# Nanobody swaps against an AcrR family regulator

The target is an AcrR family DNA-binding transcriptional regulator from Actinomycetes.

Target sequence: MILRVAERLFSERSIDAVSTREILKESGVNPAAIHYHFGSKPNLVEALLEARMSHLTERQDHWLRAVESAEAPEASEVIACFTRPITEIAHEPNGEFTVRFLAEAANHPGFMESYLAKSAAVFDRKLAAVSRITPGLTQDQRVAWTRFASTLAFRILGSRIYTSESGRHLPEIPKLEDQVAWFLRAAIPGGEA

Starting nanobody, numbered sequentially along the chain: DVQLQESGGGSVQAGGSLTLSCTASGLIVNLYILGWYRQAPGKERELIATITSRGIPYYKDSVQGRFIITRDNTGDNTKSTVTLQMNRLKPEDTAVYYCNTLHVFTRLRTWGQGTRVTVSS

Structure prediction before any mutation:
Amino acid sequence: MILRVAERLFSERSIDAVSTREILKESGVNPAAIHYHFGSKPNLVEALLEARMSHLTERQDHWLRAVESAEAPEASEVIACFTRPITEIAHEPNGEFTVRFLAEAANHPGFMESYLAKSAAVFDRKLAAVSRITPGLTQDQRVAWTRFASTLAFRILGSRIYTSESGRHLPEIPKLEDQVAWFLRAAIPGGEA
Amino acid sequence: DVQLQESGGGSVQAGGSLTLSCTASGLIVNLYILGWYRQAPGKERELIATITSRGIPYYKDSVQGRFIITRDNTGDNTKSTVTLQMNRLKPEDTAVYYCNTLHVFTRLRTWGQGTRVTVSS
Repeated sequence: MILRVAERLFSERSIDAVSTREILKESGVNPAAIHYHFGSKPNLVEALLEARMSHLTERQDHWLRAVESAEAPEASEVIACFTRPITEIAHEPNGEFTVRFLAEAANHPGFMESYLAKSAAVFDRKLAAVSRITPGLTQDQRVAWTRFASTLAFRILGSRIYTSESGRHLPEIPKLEDQVAWFLRAAIPGGEA
Repeated sequence: DVQLQESGGGSVQAGGSLTLSCTASGLIVNLYILGWYRQAPGKERELIATITSRGIPYYKDSVQGRFIITRDNTGDNTKSTVTLQMNRLKPEDTAVYYCNTLHVFTRLRTWGQGTRVTVSS
């Protein structure tokens, strides 16, 4: 309960702009509860990050296993590993809060390292998948491509652009997903369009 | 240029413990996540544990609760030592273990030469 309230408030404003007092007020719990269970706001953020990264990783694993089992994966299948996990979560109940929180944590000075540490194994798997469709790139270029694709997918598909006041409609996500996929395919050197 | 010095491998019986150590130098400690990967014969290299510059760890599920990663940074921020305490070792933990750095902005890695760990039944 506390984590879901924190997640929503962080996604609506920012991690830095939301106090533990606001989280307690919105959750209706005893003021001591955050200190007792988490010890501090940074520990609360780390607990939330751990739980939501586990969820994201499970979805990423599903898509990555399909590519890893293929003898010759298509570029579109590799690109799906960057986009589908995000859009699937975003369409779950309260999932827009999850993807927005993760996108902020990935670029937050205090939590970016924790995000990278928790995502390192998935990044390695994404890099391996990218390497199979980029034989003309150097390893440094493949790392950069994988980093840019991960960042772009989160920035576009995890943004607030499809929620205003209620989040009632997400009609743009399929179009945005197609645009990200089109751009990433165009960014593969020597790819046939 | 990041330099890695690894130590601490060897052979133990199942149920035993080993400690691996790795000192990273030639870096700005706040820019690097440190960690351990392992590679068993005939398998791909896999992540075991990572740790942030502030000491926040992450573990692969299969070692959670058995392995403990810790990190000690020098006060001048130019060296960092990462330690992996491996407890209740199983034969499937037999592998070459690699110390690793990950640059937080470029995502480029530096790898150690590898440290052999053998767990006999």

All structures and binding changes here are computed predictions, not measurements.

## Step 1: R107→I

Binder R107, in CDR3, lies against target L116, F123 and R147. The R107→I variant's predicted grip on the target is looser than before, so arginine stays.

Isoleucine reaches the same residues, but neighbouring binder L108 loses touch with target D140 and V143. A short, branched side chain may fill this site poorly and shift the loop.

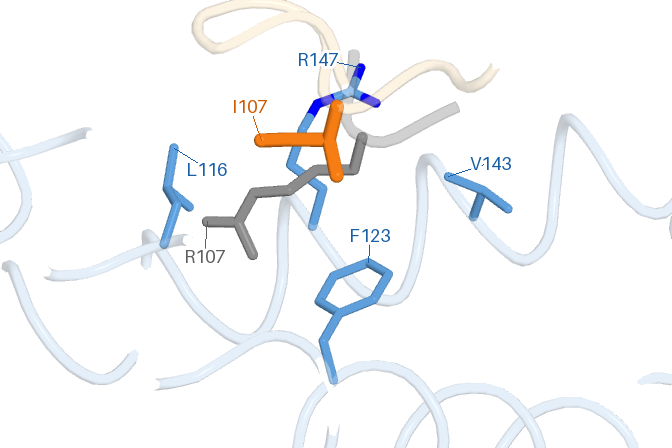
R107→I, with the old side chain gray, the new one orange, and target L116, F123, V143 and R147 blue. Throughout, dashed lines are the polar contacts of just the one model drawn; some don't hold up in repeat predictions, and the text doesn't count them.

## Step 2: T52→K

Binder T52, in CDR2, rests on target E113. With T52→K, predicted binding is far looser than for the best design so far, and the swap is dropped.

The variant has no reliable modelled pose, so its contacts cannot be read. Lysine may be too long for a position this close to the target helix, even with a glutamate nearby.

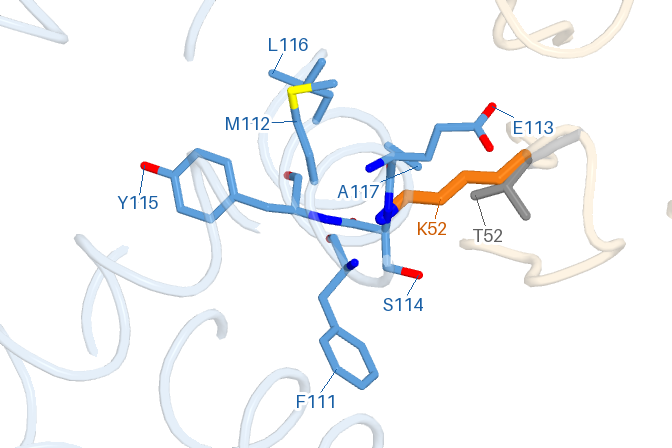
T52→K laid onto the earlier design's pose, beside target residues F111 through A117.

## Step 3: N30→S + F105→M

Binder N30, in CDR1, grazes target E113. F105, in CDR3, leans on target M112 and makes a backbone hydrogen bond to target R147. With this pair, the binder is expected to hold about as well as the best design so far. Neither swap is kept.

S30 has no lasting target contact, and M105 only brushes M112 and R147. The lighter contact has little apparent cost, which suggests that neither original side chain is essential.

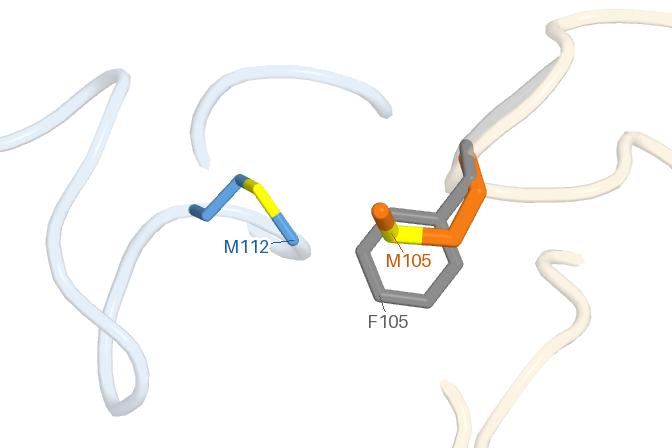
F105→M beside target M112.

## Step 4: I33→Q + T50→I

Binder I33, in CDR1, sits against target E113, L116 and A117, while T50, in CDR2, just reaches A117. The variant's modelled grip is not appreciably tighter or looser, and the starting design stands.

Q33 hydrogen-bonds to the side chain and backbone of target E113, and I50 settles against A117. Binder Y58 gains contact with target S114 and A117, including a hydrogen bond to S114. These gains may merely offset the lost nonpolar packing of I33.

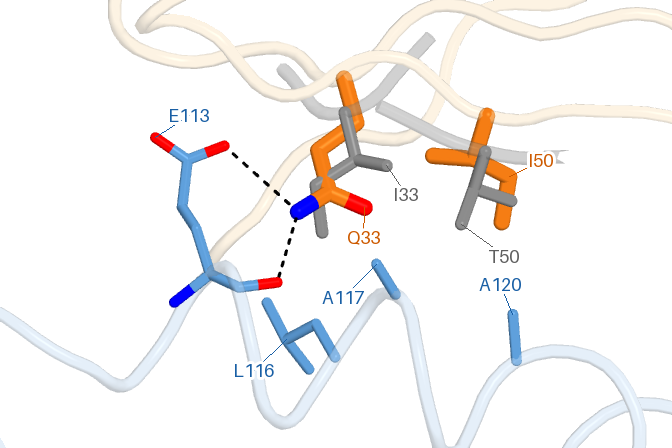
I33→Q + T50→I with target E113, L116, A117 and A120.

## Step 5: Y58→E + T106→Q

Binder Y58, in CDR2, lies along target K118. T106, in CDR3, makes a backbone hydrogen bond to target R147. The computed outcome is looser binding than the best design so far, so both swaps are discarded.

Q106 keeps the backbone bond. E58 touches target A117 and K118 and forms a salt bridge with the lysine, but it also sits near target E50. Repulsion from E50 and loss of the ring may outweigh the bridge, although Q106 could share the blame.

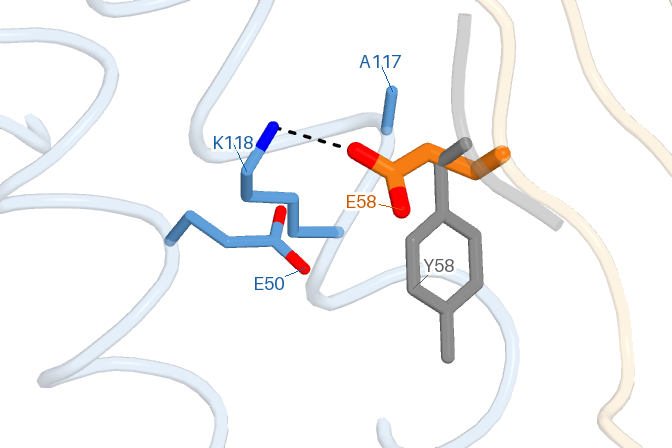
Y58→E among target E50, A117 and K118.

## Step 6: R107→L + R109→I

In the binder's CDR3, R107 contacts target L116, F123 and R147, and R109 forms a salt bridge with target D124. On this binder, the pair is predicted to loosen binding greatly. Both arginines remain.

No trustworthy pose emerges. Isoleucine cannot replace the salt bridge, and leucine may underfill position 107, as isoleucine seems to in step 1. The two effects cannot be separated.

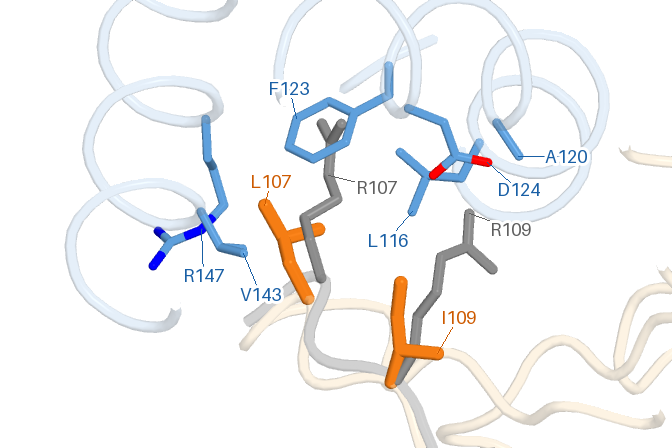
R107→L + R109→I overlaid on the earlier pose, with target L116, A120, F123, D124, V143 and R147.

## Step 7: Y58→F + V104→K

Binder Y58 touches target K118, and V104, in CDR3, touches target M112 and L116. The variant's predicted grip is tighter than before, and it becomes the best design so far.

F58 lies against target A117 and K118. K104 trades valine's contacts for packing and a salt bridge with target E113, while binder R54 loses its hydrogen bond to the backbone of target G110. The new charge pair is a plausible source of the gain, but neither swap is tested alone.

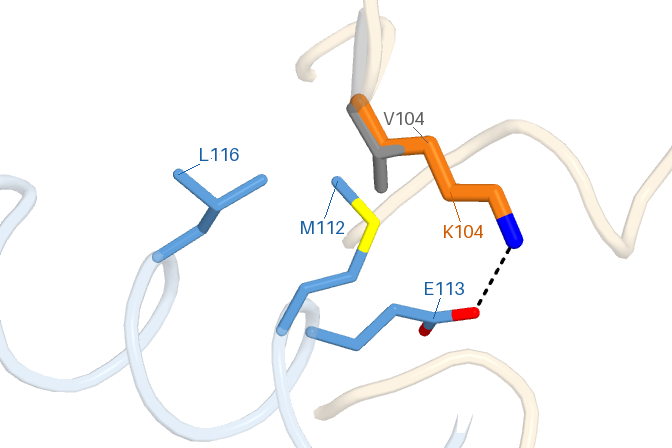
V104→K with target M112, E113 and L116.

## Step 8: T50→D

Binder T50 makes only glancing contact with target A117. For T50→D, computed binding is much looser than for the best design so far, and threonine stays.

The variant cannot be placed on the target with confidence. Since isoleucine is tolerated here in step 4, the likely trouble is a negative charge in a partly buried spot with no partner.

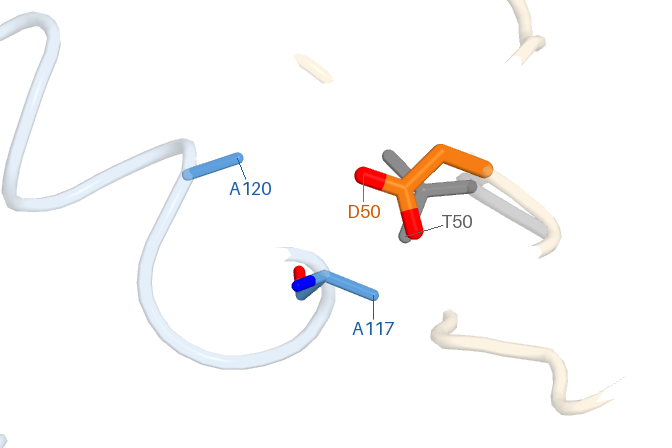
T50→D placed on the earlier pose, near target A117 and A120.

## Step 9: L108→F

Binder L108, in CDR3, rests against target D140 and V143. With L108→F, the nanobody is expected to bind much like the best design so far, so leucine is retained.

Phenylalanine meets the same residues. Its larger ring apparently finds nothing more to hold.

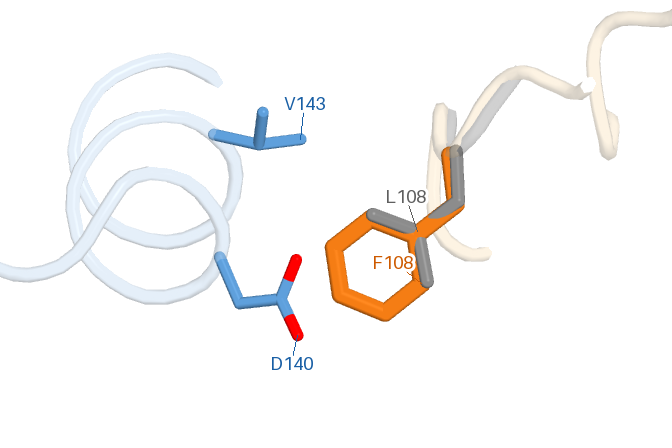
L108→F beside target D140 and V143.

## Step 10: F58→W

Binder F58 contacts target A117 and K118. The F58→W variant's modelled grip is essentially unchanged, and phenylalanine stays.

Tryptophan touches target K118 and A121, and binder R54 regains its hydrogen bond to the backbone of target G110. The site seems to accept different aromatic rings without rewarding extra size.

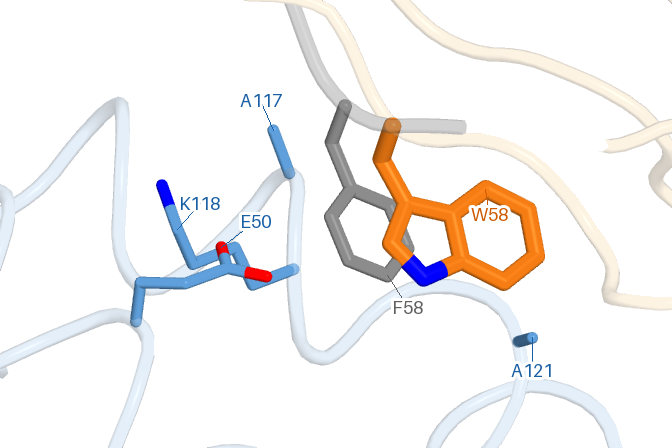
F58→W with target E50, A117, K118 and A121.

## Step 11: K104→R

Binder K104 lies against target E113 and forms a salt bridge with it. The prediction puts K104→R on par with the best design so far, and lysine is kept.

Arginine preserves the bridge, though not the packing. Positive charge probably matters more here than the shape of the group carrying it.

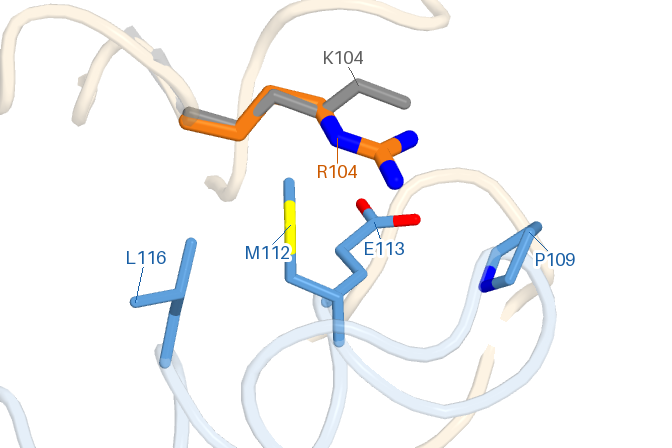
K104→R with target P109, M112, E113 and L116.

## Step 12: L108→A

Binder L108 touches target D140 and V143. Trimmed to alanine here, the binder is predicted to hold about as tightly as before. The swap is not carried forward.

A108 makes no persistent target contact. Together with step 9, this suggests that the side chain at 108 contributes little, even when it touches the target.

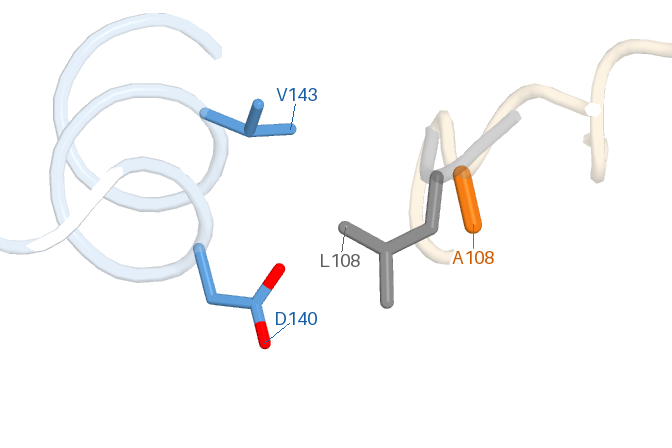
L108→A near target D140 and V143.

## Step 13: I33→Y + T52→I

Binder I33 now contacts target E113 and L116, and T52 also meets E113. The variant's computed grip is far looser than before, so both swaps are dropped.

There is no dependable pose to inspect. Both replacements add bulk beside the same target helix, so crowding is plausible and would fit step 2. Either swap could be responsible.

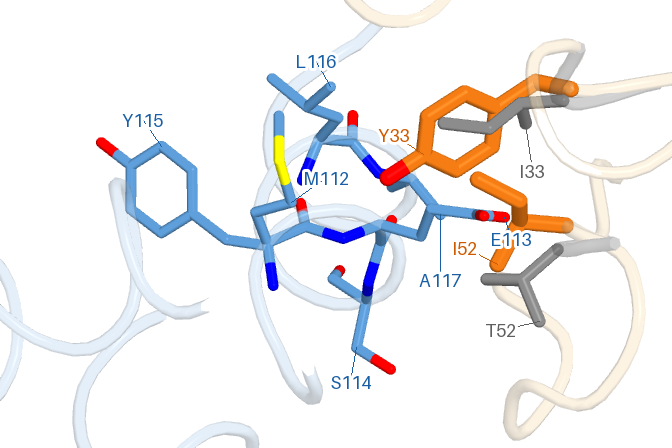
I33→Y + T52→I superposed on the earlier pose, along target M112 through A117.

## Step 14: R107→W

Binder R107 still lies against target L116, F123 and R147. R107→W gives far tighter predicted binding than the best design so far and is carried forward.

Tryptophan keeps those contacts and extends to target S150. Binder T52 gains contact with target S114, and binder L102 with target L116. The broad ring probably fills this partly nonpolar site better. Removing a positive charge beside target R147 may also help, but cannot be the whole explanation, because isoleucine removes it too.

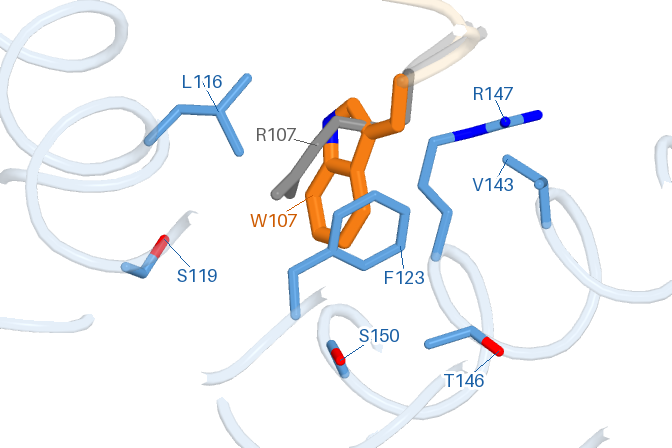
R107→W among target L116, S119, F123, V143, T146, R147 and S150.

## Step 15: S53→L + H103→G

Binder S53, in CDR2, hydrogen-bonds to target E113 through both backbone and side chain. H103, in CDR3, skims target L116. With these swaps the nanobody is expected to bind far more loosely, and neither is kept.

L53 retains only the backbone bond, and G103 still skims L116. Binder T52 loses target S114, while binder R109 gains a hydrogen bond to the backbone of target A120. Losing the serine hydroxyl may be costly, and glycine may make CDR3 too flexible; this step does not distinguish the two.

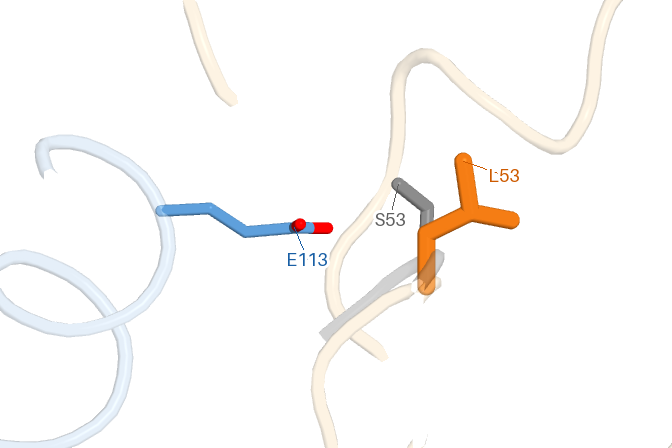
S53→L beside target E113.

## The resulting design: Y58→F + V104→K + R107→W

The best design overall comes from step 14. It is predicted to bind far more tightly than the start, and its interface is modelled with confidence.

Final sequence: DVQLQESGGGSVQAGGSLTLSCTASGLIVNLYILGWYRQAPGKERELIATITSRGIPFYKDSVQGRFIITRDNTGDNTKSTVTLQMNRLKPEDTAVYYCNTLHKFTWLRTWGQGTRVTVSS

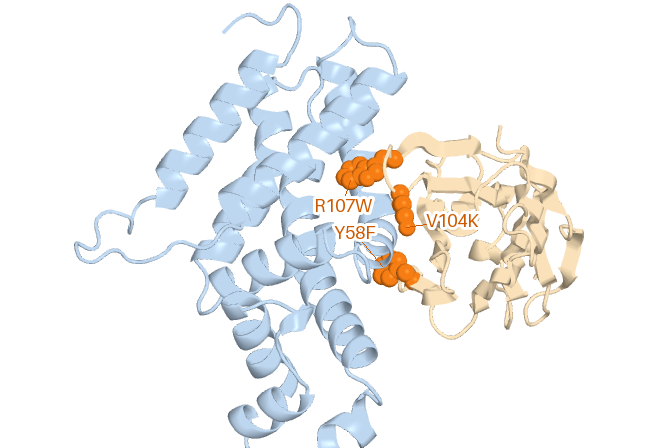
The whole final complex, with the target pale blue, the binder pale orange and the side chains changed by Y58→F + V104→K + R107→W as orange spheres.

## What this target wants from a binder

The predictions most clearly favor tryptophan at binder position 107, against target L116, F123, R147 and S150. They also favor a positive charge at 104, facing target E113, together with an aromatic ring at 58, along target K118.

Around target E113, the favored binder keeps I33, a compact T52 and the hydrogen-bonding S53. Target D124 is held by a salt bridge from binder R109 and a hydrogen bond from framework Y37. Support for S53 and R109 comes only from paired swaps, and Y37 is untested. Binder position 108 is permissive, and 30 and 105 tolerate the one pair tried.

The predictions disfavor aspartate at binder position 50, lysine at 52 and isoleucine at 107. With less certainty, paired swaps also argue against added bulk at 33 and 52, glutamate at 58 near target E50, aliphatic residues at both 107 and 109, and leucine at 53 combined with glycine at 103.